User: What surface does this 65-residue minibinder cover on its target, an ArsR family transcriptional regulator from Betaproteobacteria?

Target sequence: MDKSAVFSKTDDGREALTSRPPGLTPRLRSLLIMTDGKRTVAELDKMLGAEGAAGPLLEQLVAQGWVLVQGAPVVGAASVATGAVTGQAPAELDTLPPLVNDVWPFLDARRRVVRFINDQLGPMGETLAIRVESCRNATDLQAALPRIRDGLRNFKNSATVQQFDQEIAPHLPTA

Starting binder: SREEMQARIREILALLMEATVDIEDVDDKIDVFGHLLQIHAADSSEEVKAEIYRMFLRELREHNQ

A model of the two together, with the target as the first chain:
């Protein structure tokens, strides 16, 4: 990877920041946000704390069509749809029993989400917890879930997101 | 090495402010800051990380004024 190369977001990349597709891990999302068409790969390595850290992530972002290198000739619309998702296991997942029938009232659900955020993230969760406290109904709370999950992933780890999805999310009111 | 700790805190804060300066969305700015904080302060206590985070939020408010 050329250390002086500069990357910028595509239209798909800007959309992905909002839609949060499954392939956009917290590491990839953070780097995608930082690709502004001005920072070099060397500068991104400095921000990520290690020489050579940005290159593999940028390659992944390019492969997904979320960024492109500036100044390179655009090679048509020959985007290879690498839909190599074949032979997937049956869609019938049985990891969680269908016993999640105890849906909490909205006020209790909101309080529990806020408590979980504070317990897991401490001061780092303050802004996120305030956003959740501003939710006025189940629709607002459901709309906040992607941001809650990303915050837990960014400030803690994927295991904390799994814990949230196991202990809290099944009980949240749907609307 | 209290003085070393303070210098490290300022160095990390300066780097993270530089990394997020051009991010327009405040929520995105905070998300990137949090991720980079965990990387650069991985061996620091939670109290030190919280102090850096509070300094960041203070700078954001003062910078926007």
């Amino acid at each position: 990877m050329d250390k002086s190369a500069v990357f910028s977001k595509t239209d798909d990349g800007r959309e992905a920041l909002t839609s949060r597709p499954p392939g956009l891990t917290p590491r990839l999302r953070s780097l995608l946000i930082m690709t502004d068409g001005k920072r070099t790969v060397a500068e991104l390595d400095k921000m990520l704390g290690a020489e050579g850290a940005a290159g593999p992530l940028l390659e992944q972002l390019v492969a997904q069509g979320w960024v492109l290198v500036q100044g390179a000739p655009v090679v048509g619309a020959a985007s290879v749809a690498t839909g190599a998702v074949t032979g997937q296991a049956p869609a019938e997942l049985d990891t969680l029993p269908p016993l999640v029938n105890d849906v909490w009232p909205f006020l209790d659900a909101r309080r529990r989400v806020v408590r979980f955020i504070n317990d897991q993230l401490g001061p780092m969760g303050e802004t996120l917890a305030i956003r959740v406290e501003s939710c006025r109904n189940a629709t607002d709370l459901q709309a906040a879930l992607p941001r809650i999950r990303d915050g837990l992933r960014n400030f803690k780890n994927s295991a904390t997101v799994q814990q949230f999805d196991q202990e809290i999310a099944p009980h949240l009111p749907t609307a | 090495s209290r003085e070393e700790m303070q210098a490290r805190i300022r160095e990390i804060l300066a780097l993270l402010m530089e990394a997020t300066v051009d991010i327009e969305d405040v929520d995105d700015k905070i998300d990137v800051f949090g991720h980079l904080l965990q990387i650069h302060a991985a061996d620091s206590s939670e109290e030190v990380k919280a102090e850096i985070y509070r300094m960041f939020l203070r700078e954001l408010r003062e910078h926007n004024q």

Reply: It covers a mostly helical surface where arginines border hydrophobic patches. One side includes the target's Pro26, Ser30, Ile33, Met34 and Met47, and the other its Pro123, Met124, Thr127, Asn154 and Phe155. The binder's second helix spans both, with its Asp27, Asp28 and Asp31 facing the target's Arg29, Arg131 and Arg147, while the first and third helices flank it. All structures and outcomes here come from computation, not from experiment. Each step is compared with the parent, the best design so far.

User: What does Y53M do in the third helix?

Reply: It is predicted to be tolerated, with no real change, so the parent stays. Tyr53 rests against the target's Met124 and hydrogen bonds to Thr127, whereas methionine only grazes Pro123. Those tyrosine contacts appear dispensable in the starting design.

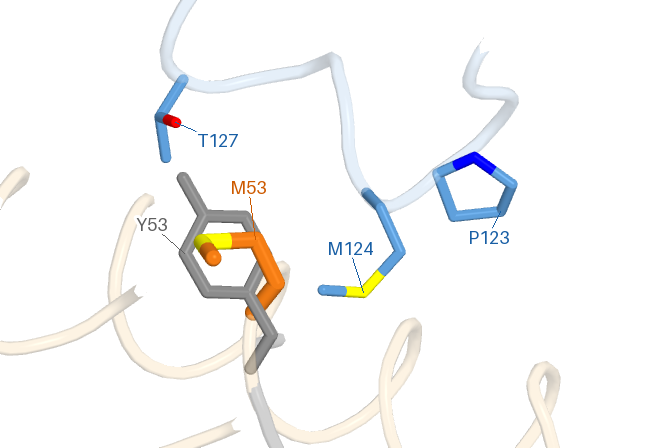
Y53M is shown with the old side chain in gray, the new one in orange, and the target's Pro123, Met124 and Thr127 in blue. Dashes in these pictures mark polar contacts in a single prediction; only those that persist from model to model count as bonds in the text.

User: And L15Y, in the first helix?

Reply: This edit is also predicted to be tolerated, without gain, and is not kept. Leucine lies against the target's Met47, while tyrosine only brushes Lys46 and Met47. Elsewhere, the binder's Leu36 and Ile39 gain hydrophobic contacts, which may offset the loss of its Asp27 salt bridge to Arg147 and its Lys49 contact with Met124.

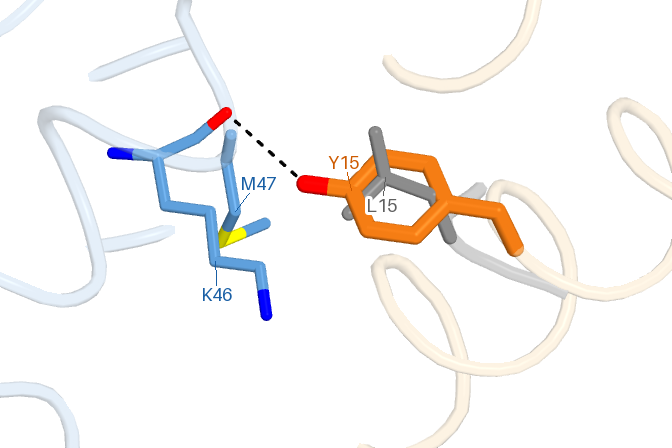
L15Y appears beside the target's Lys46 and Met47.

User: What about E18I, a turn further along?

Reply: The prediction is neutral, so Glu18 remains. Either residue hydrogen bonds to the target's Arg39 through its backbone, which probably explains why the side chain matters little. An added backbone bond from the binder's Asp27 to the target's Arg147 brings no evident benefit.

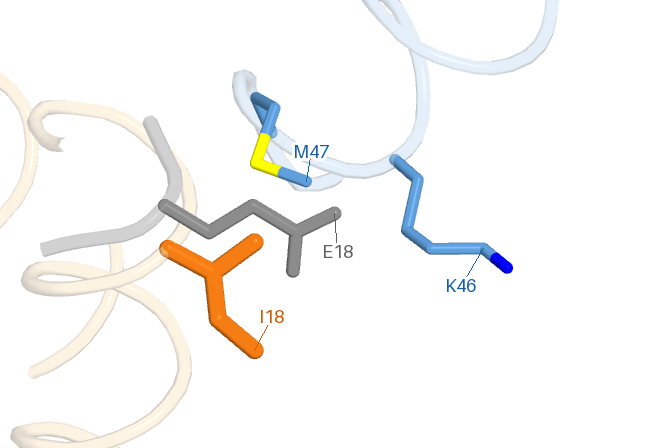
E18I is drawn with the target's Lys46 and Met47.

User: How does I30L fare in the second helix?

Reply: It is predicted to be tolerated but no better, and the parent stands. Isoleucine and leucine both lean on the target's Thr127, so this spot seems to accept either branching pattern at the same size.

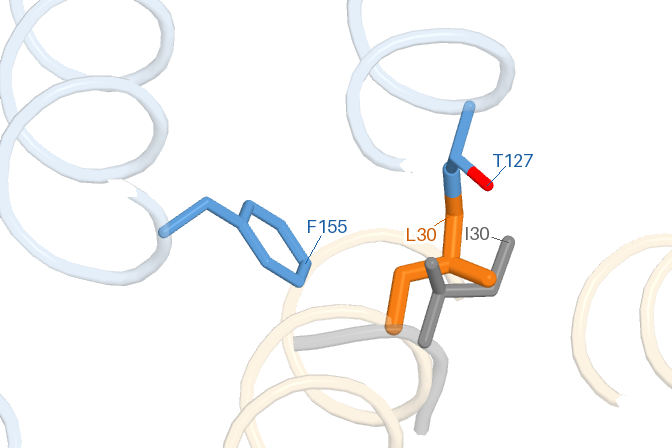
I30L is shown near the target's Thr127 and Phe155.

User: What happens with H35V, in the same helix?

Reply: H35V is predicted to be strongly advantageous and becomes part of the parent. Histidine sits against the target's Arg27 and Ser30 and hydrogen bonds to the serine. Valine gives up that bond but still touches both residues and adds Pro26. The binder's Gly34 also gains a backbone hydrogen bond to the target's Asn154, and its Ile39 meets Arg27 and Leu48. A plausible reading is that the compact side chain lets the helix settle more closely, which outweighs the lost polar bond.

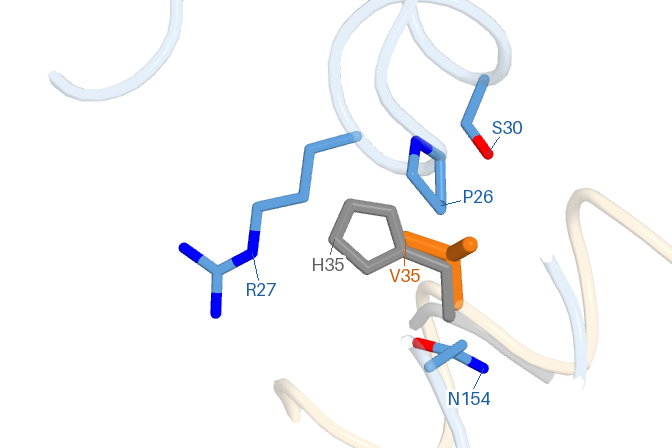
H35V appears among the target's Pro26, Arg27, Ser30 and Asn154.

User: What does A19M do in the first helix?

Reply: It is predicted to be advantageous by a large margin, so the parent now carries H35V/A19M. Alanine and methionine both touch the target's Met47, but the longer, flexible side chain may fit that hydrophobic surface better. The backbone bonds from binder positions 18 and 19 to the target's Arg39 disappear, as does the contact of the binder's Leu15 with Met47. The binder's Asp22 also no longer lies close to the target's Asp36, so relief of charge repulsion could contribute.

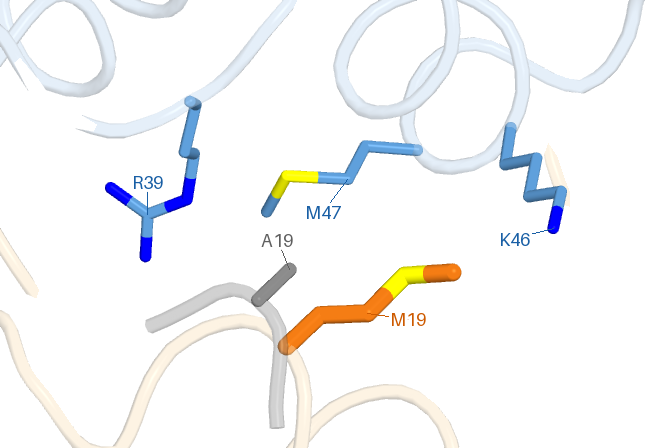
A19M is drawn with the target's Arg39, Lys46 and Met47.

User: Returning to position 35, how does V35L compare?

Reply: The step is predicted to be severely damaging, and valine stays. In this parent, Val35 contacts the target's Pro26 and Ser30, and leucine trades Pro26 for Arg27. The binder's Gly34 and Gln38 lose their hydrogen bonds with the target's Asn154, and its Leu37 leaves Met124. Since histidine and leucine both do much worse than valine, compact shape seems to matter more than hydrophobicity alone.

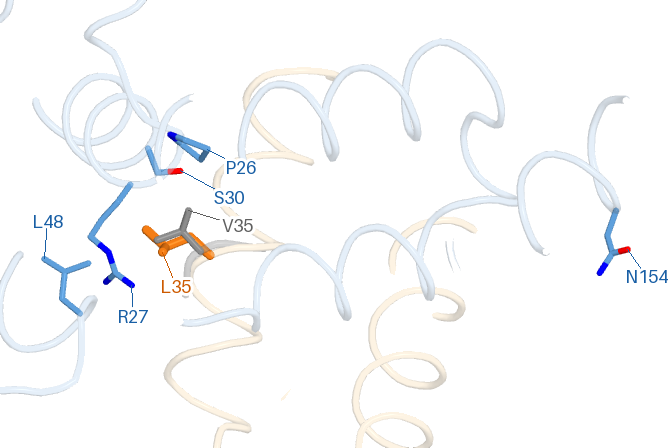
V35L is shown with the target's Pro26, Arg27, Ser30, Leu48 and Asn154.

User: And V32I, a turn earlier?

Reply: That is predicted to be damaging, so it is dropped. Valine nestles among the target's Ser30, Ile33 and Met34, while isoleucine loses Met34 despite being larger. The extra carbon probably fits poorly in a space that valine already fills.

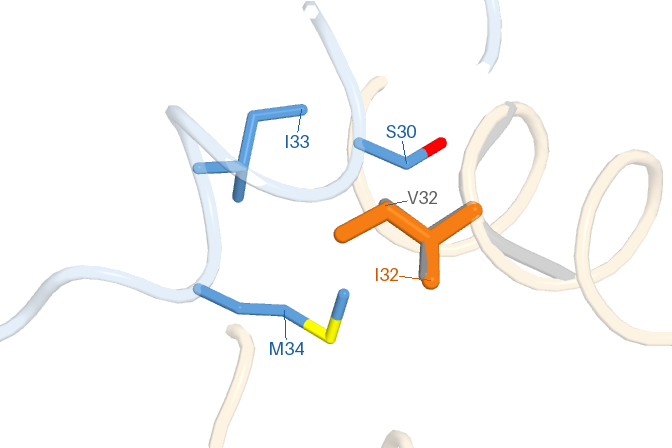
V32I appears beside the target's Ser30, Ile33 and Met34.

User: What about D27M, near the start of the second helix?

Reply: It is predicted to be highly damaging, and Asp27 is retained. Aspartate forms salt bridges with the target's Arg131 and Arg147, which uncharged methionine cannot replace. The binder shifts on the target, leaving Met27 in glancing contact with Arg115. Although the binder's Leu36 picks up Met47, the hydrogen bonds to Asn154 and the Leu37 contact with Met124 are lost. The negative charge likely helps hold the binder in position.

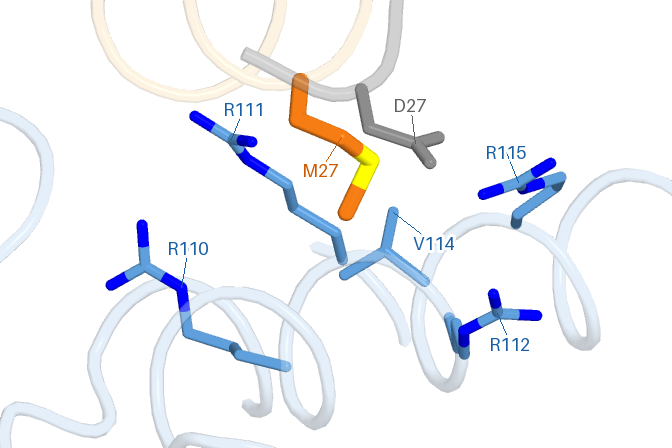
D27M is shown with the old binder laid onto the new pose, near the target's Arg110, Arg111, Arg112, Val114 and Arg115.

User: How does L57Y turn out in the third helix?

Reply: Tyrosine here is predicted to be very damaging and is not adopted. It keeps leucine's contact with the target's Thr127 and reaches Ile130, while the target's Met124 loses the binder's Leu37 and gains its Ala50. The bulky ring may disturb how the second and third helices sit together, even as it touches more of the target.

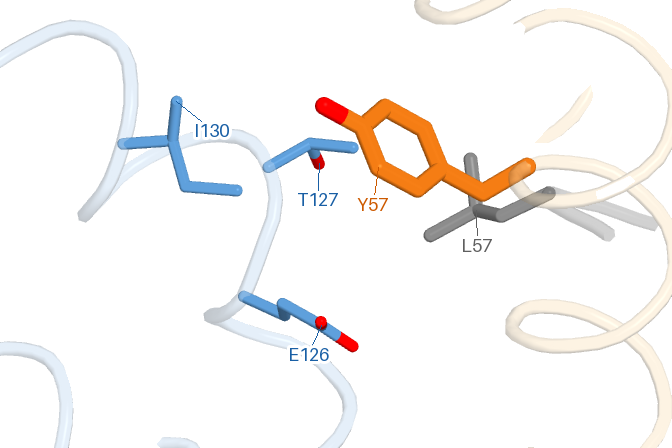
L57Y is drawn with the target's Glu126, Thr127 and Ile130.

User: What does G34Q do in the middle of the second helix?

Reply: This step is predicted to be strongly damaging, so the parent keeps glycine. The Gly34 backbone hydrogen bonds to the target's Asn154, whereas glutamine finds no lasting contact. The binder's Gln38 also loses both its bond and its packing with Asn154. Having no side chain may be what lets the helix approach so closely here.

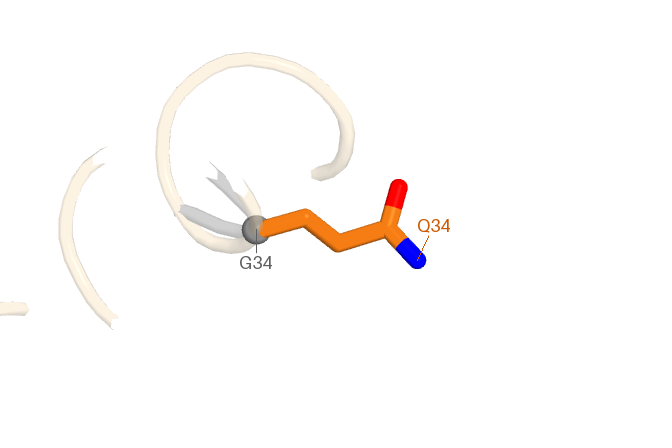
G34Q is shown with the old binder laid onto the new pose and no target residue near enough to draw.

User: And G34Y at the same position?

Reply: It too is predicted to be severely damaging and is discarded. The ring reaches the target's Phe155, but the backbone bond to Asn154 goes, along with the hold of the binder's Gln38 on that residue. The binder's Asp22 also returns to the vicinity of the target's like-charged Asp36. An aromatic contact apparently cannot make up for these changes.

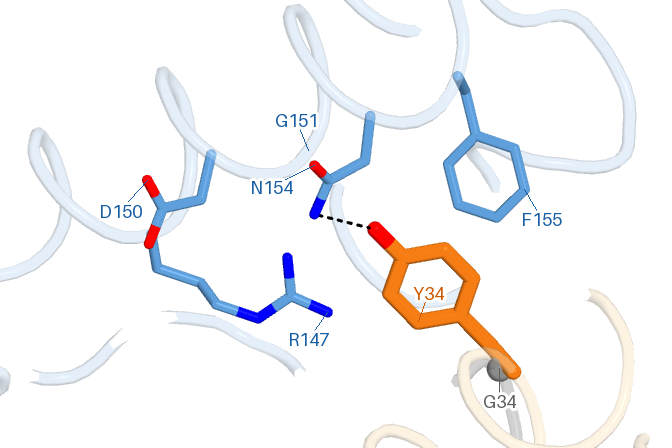
G34Y appears with the target's Arg147, Asp150, Gly151, Asn154 and Phe155.

User: Back in the third helix, what about L57D?

Reply: L57D is predicted to be heavily damaging, leaving leucine in place. Aspartate still touches the target's Thr127, and the binder's Ala50 and Tyr53 gain contacts. However, its Leu37 leaves Met124, its Gln38 stops packing against Asn154, and its Asp22 nears the target's Asp36. Partly burying a charge is probably costly. Together with the tyrosine result, this suggests that the site suits a medium-sized aliphatic residue.

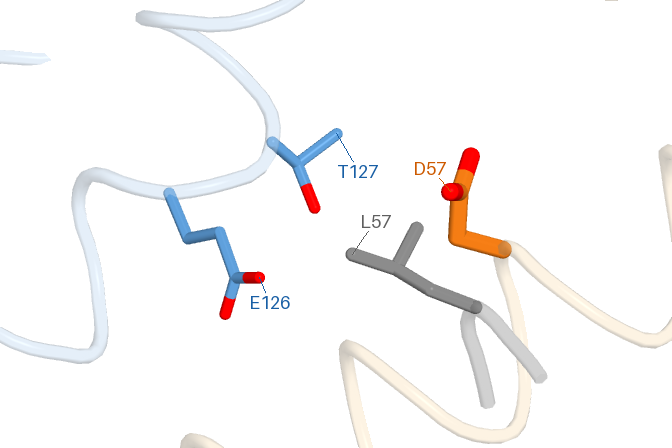
L57D is shown beside the target's Glu126 and Thr127.

User: What comes of A50I, earlier in that helix?

Reply: It is predicted to be tolerated, about level with the parent, and is not carried forward. Isoleucine keeps alanine's contact with the target's Pro123 and adds Met124. The binder's Arg54 settles onto Pro123 while its Lys49 leaves Met124, so packing seems to be redistributed more than improved.

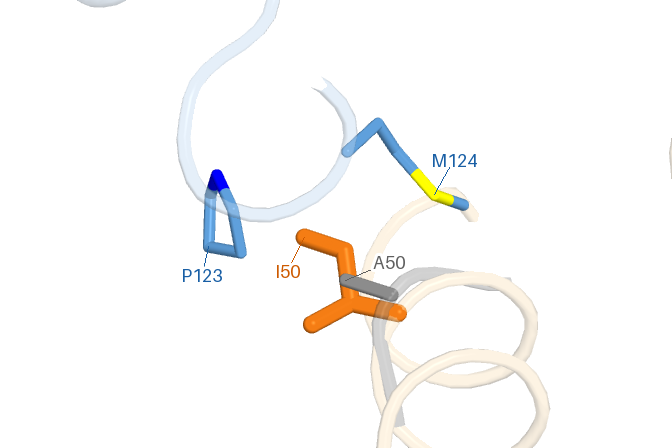
A50I is drawn with the target's Pro123 and Met124.

User: And D22E, in the loop between the first two helices?

Reply: Essentially no change is predicted, so aspartate stays. In the current parent, Asp22 makes a salt bridge with the target's Arg39. Glutamate preserves it but also comes near the target's negative Asp36, evidently at little net cost.

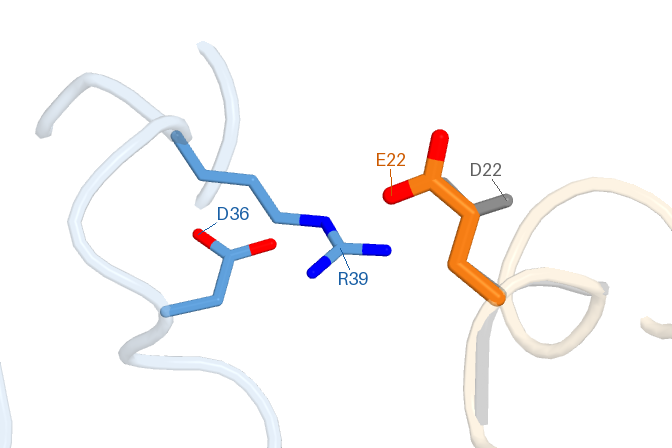
D22E appears with the target's Asp36 and Arg39.

User: What does the charge reversal E59K do?

Reply: The reversal is predicted to be tolerated, with no gain to carry forward. Neither residue at this third-helix position makes a persistent contact with the target, which probably explains the indifference. The binder's Lys49 loses the target's Met124, again without apparent consequence.

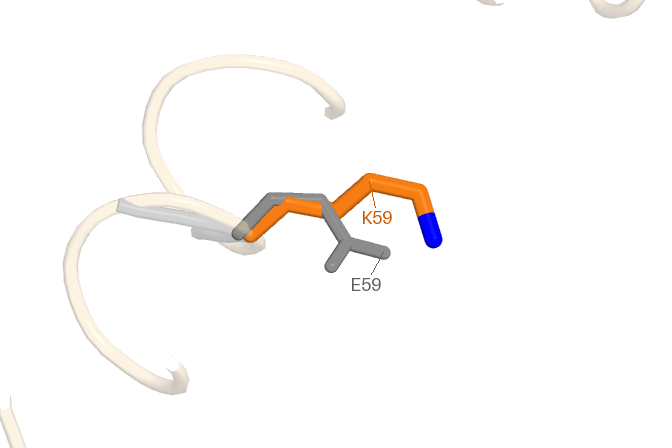
E59K is shown with no target residue close enough to draw.

User: How about I39L, late in the second helix?

Reply: Leucine is predicted to be tolerated, and the parent is unchanged. Isoleucine touches the target's Arg27 and Leu48, whereas leucine keeps only Leu48. The contact with Arg27 therefore looks expendable.

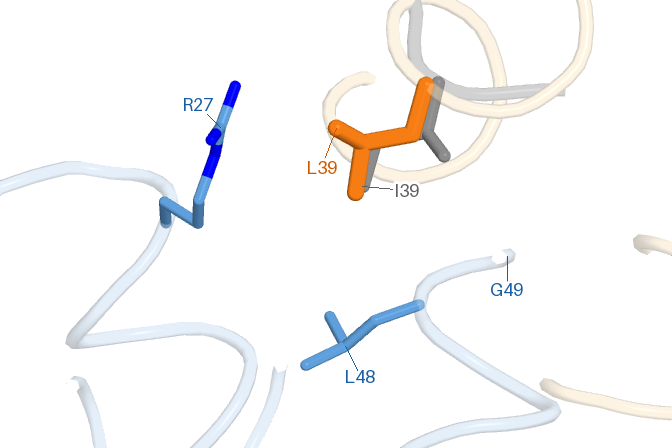
I39L is drawn near the target's Arg27, Leu48 and Gly49.

User: What is the effect of R54K in the third helix?

Reply: This step is predicted to be neutral and is not kept. Arginine only skims the target's Pro123, and lysine rests on it more fully. The charge is the same, and the closer contact seems to add little.

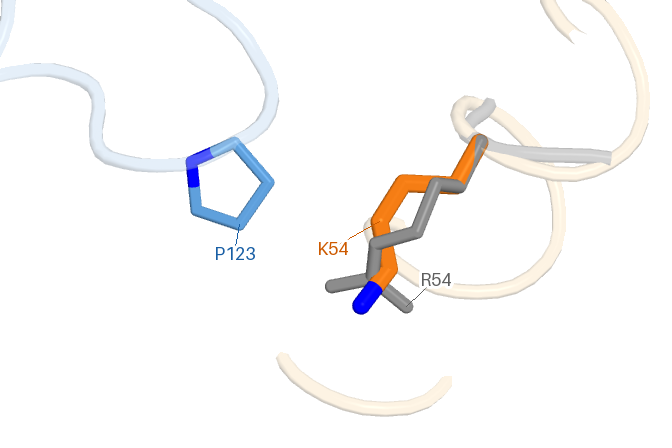
R54K appears beside the target's Pro123.

User: What happens with G34W in the second helix?

Reply: Tryptophan is predicted to be strongly damaging, so Gly34 remains. It lies against the target's Met124, Asn154 and Phe155 and hydrogen bonds to the Asn154 backbone. Yet glycine's own backbone bond is gone, the binder's Gln38 loses Asn154, its Leu37 loses Met124, and its Asp22 approaches the target's Asp36. As with glutamine and tyrosine, the added bulk seems to displace a better arrangement.

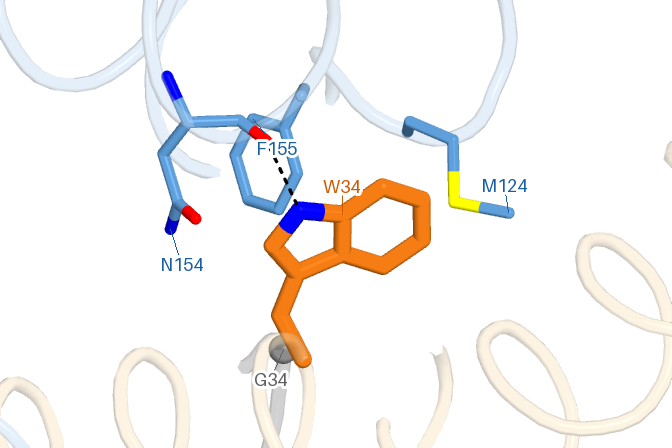
G34W is shown with the target's Met124, Asn154 and Phe155.

User: Which design is best overall?

Reply: The H35V/A19M design is predicted to be far better than the start, and its interface is modelled with confidence.

Final binder: SREEMQARIREILALLMEMTVDIEDVDDKIDVFGVLLQIHAADSSEEVKAEIYRMFLRELREHNQ

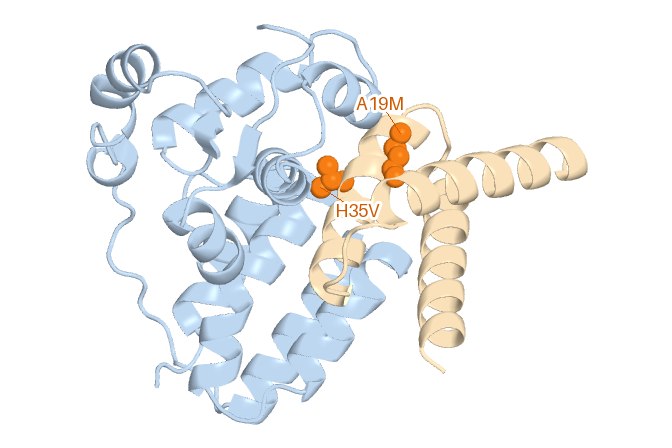
The whole final complex is shown with the target in pale blue, the binder in pale orange and the side chains changed by H35V/A19M as orange spheres.

User: What does this target want from a binder?

Reply: The predictions favor a closely seated second helix with acidic residues facing the target's arginines. The binder's Asp27 has the clearest support, while Asp28 and Asp31 form modelled salt bridges but are untested by edits. Along that helix, they favor compact valines at 32 and 35 and glycine at 34, an arrangement in which Gly34 and Gln38 hydrogen bond with the target's Asn154. On the flanks, they favor methionine at 19 against the target's Met47 and leucine at 57 against its Thr127.

Binder positions 15, 18, 22, 30, 39, 50, 53, 54 and 59 each accept the substitution tried, without benefit. The predictions argue against removing the charge at 27, enlarging 32 or 35, placing a sizeable side chain at 34, or putting an aromatic or acidic residue at 57. A larger side chain can touch more of this target and still give weaker predicted binding, apparently because it unseats its neighbors.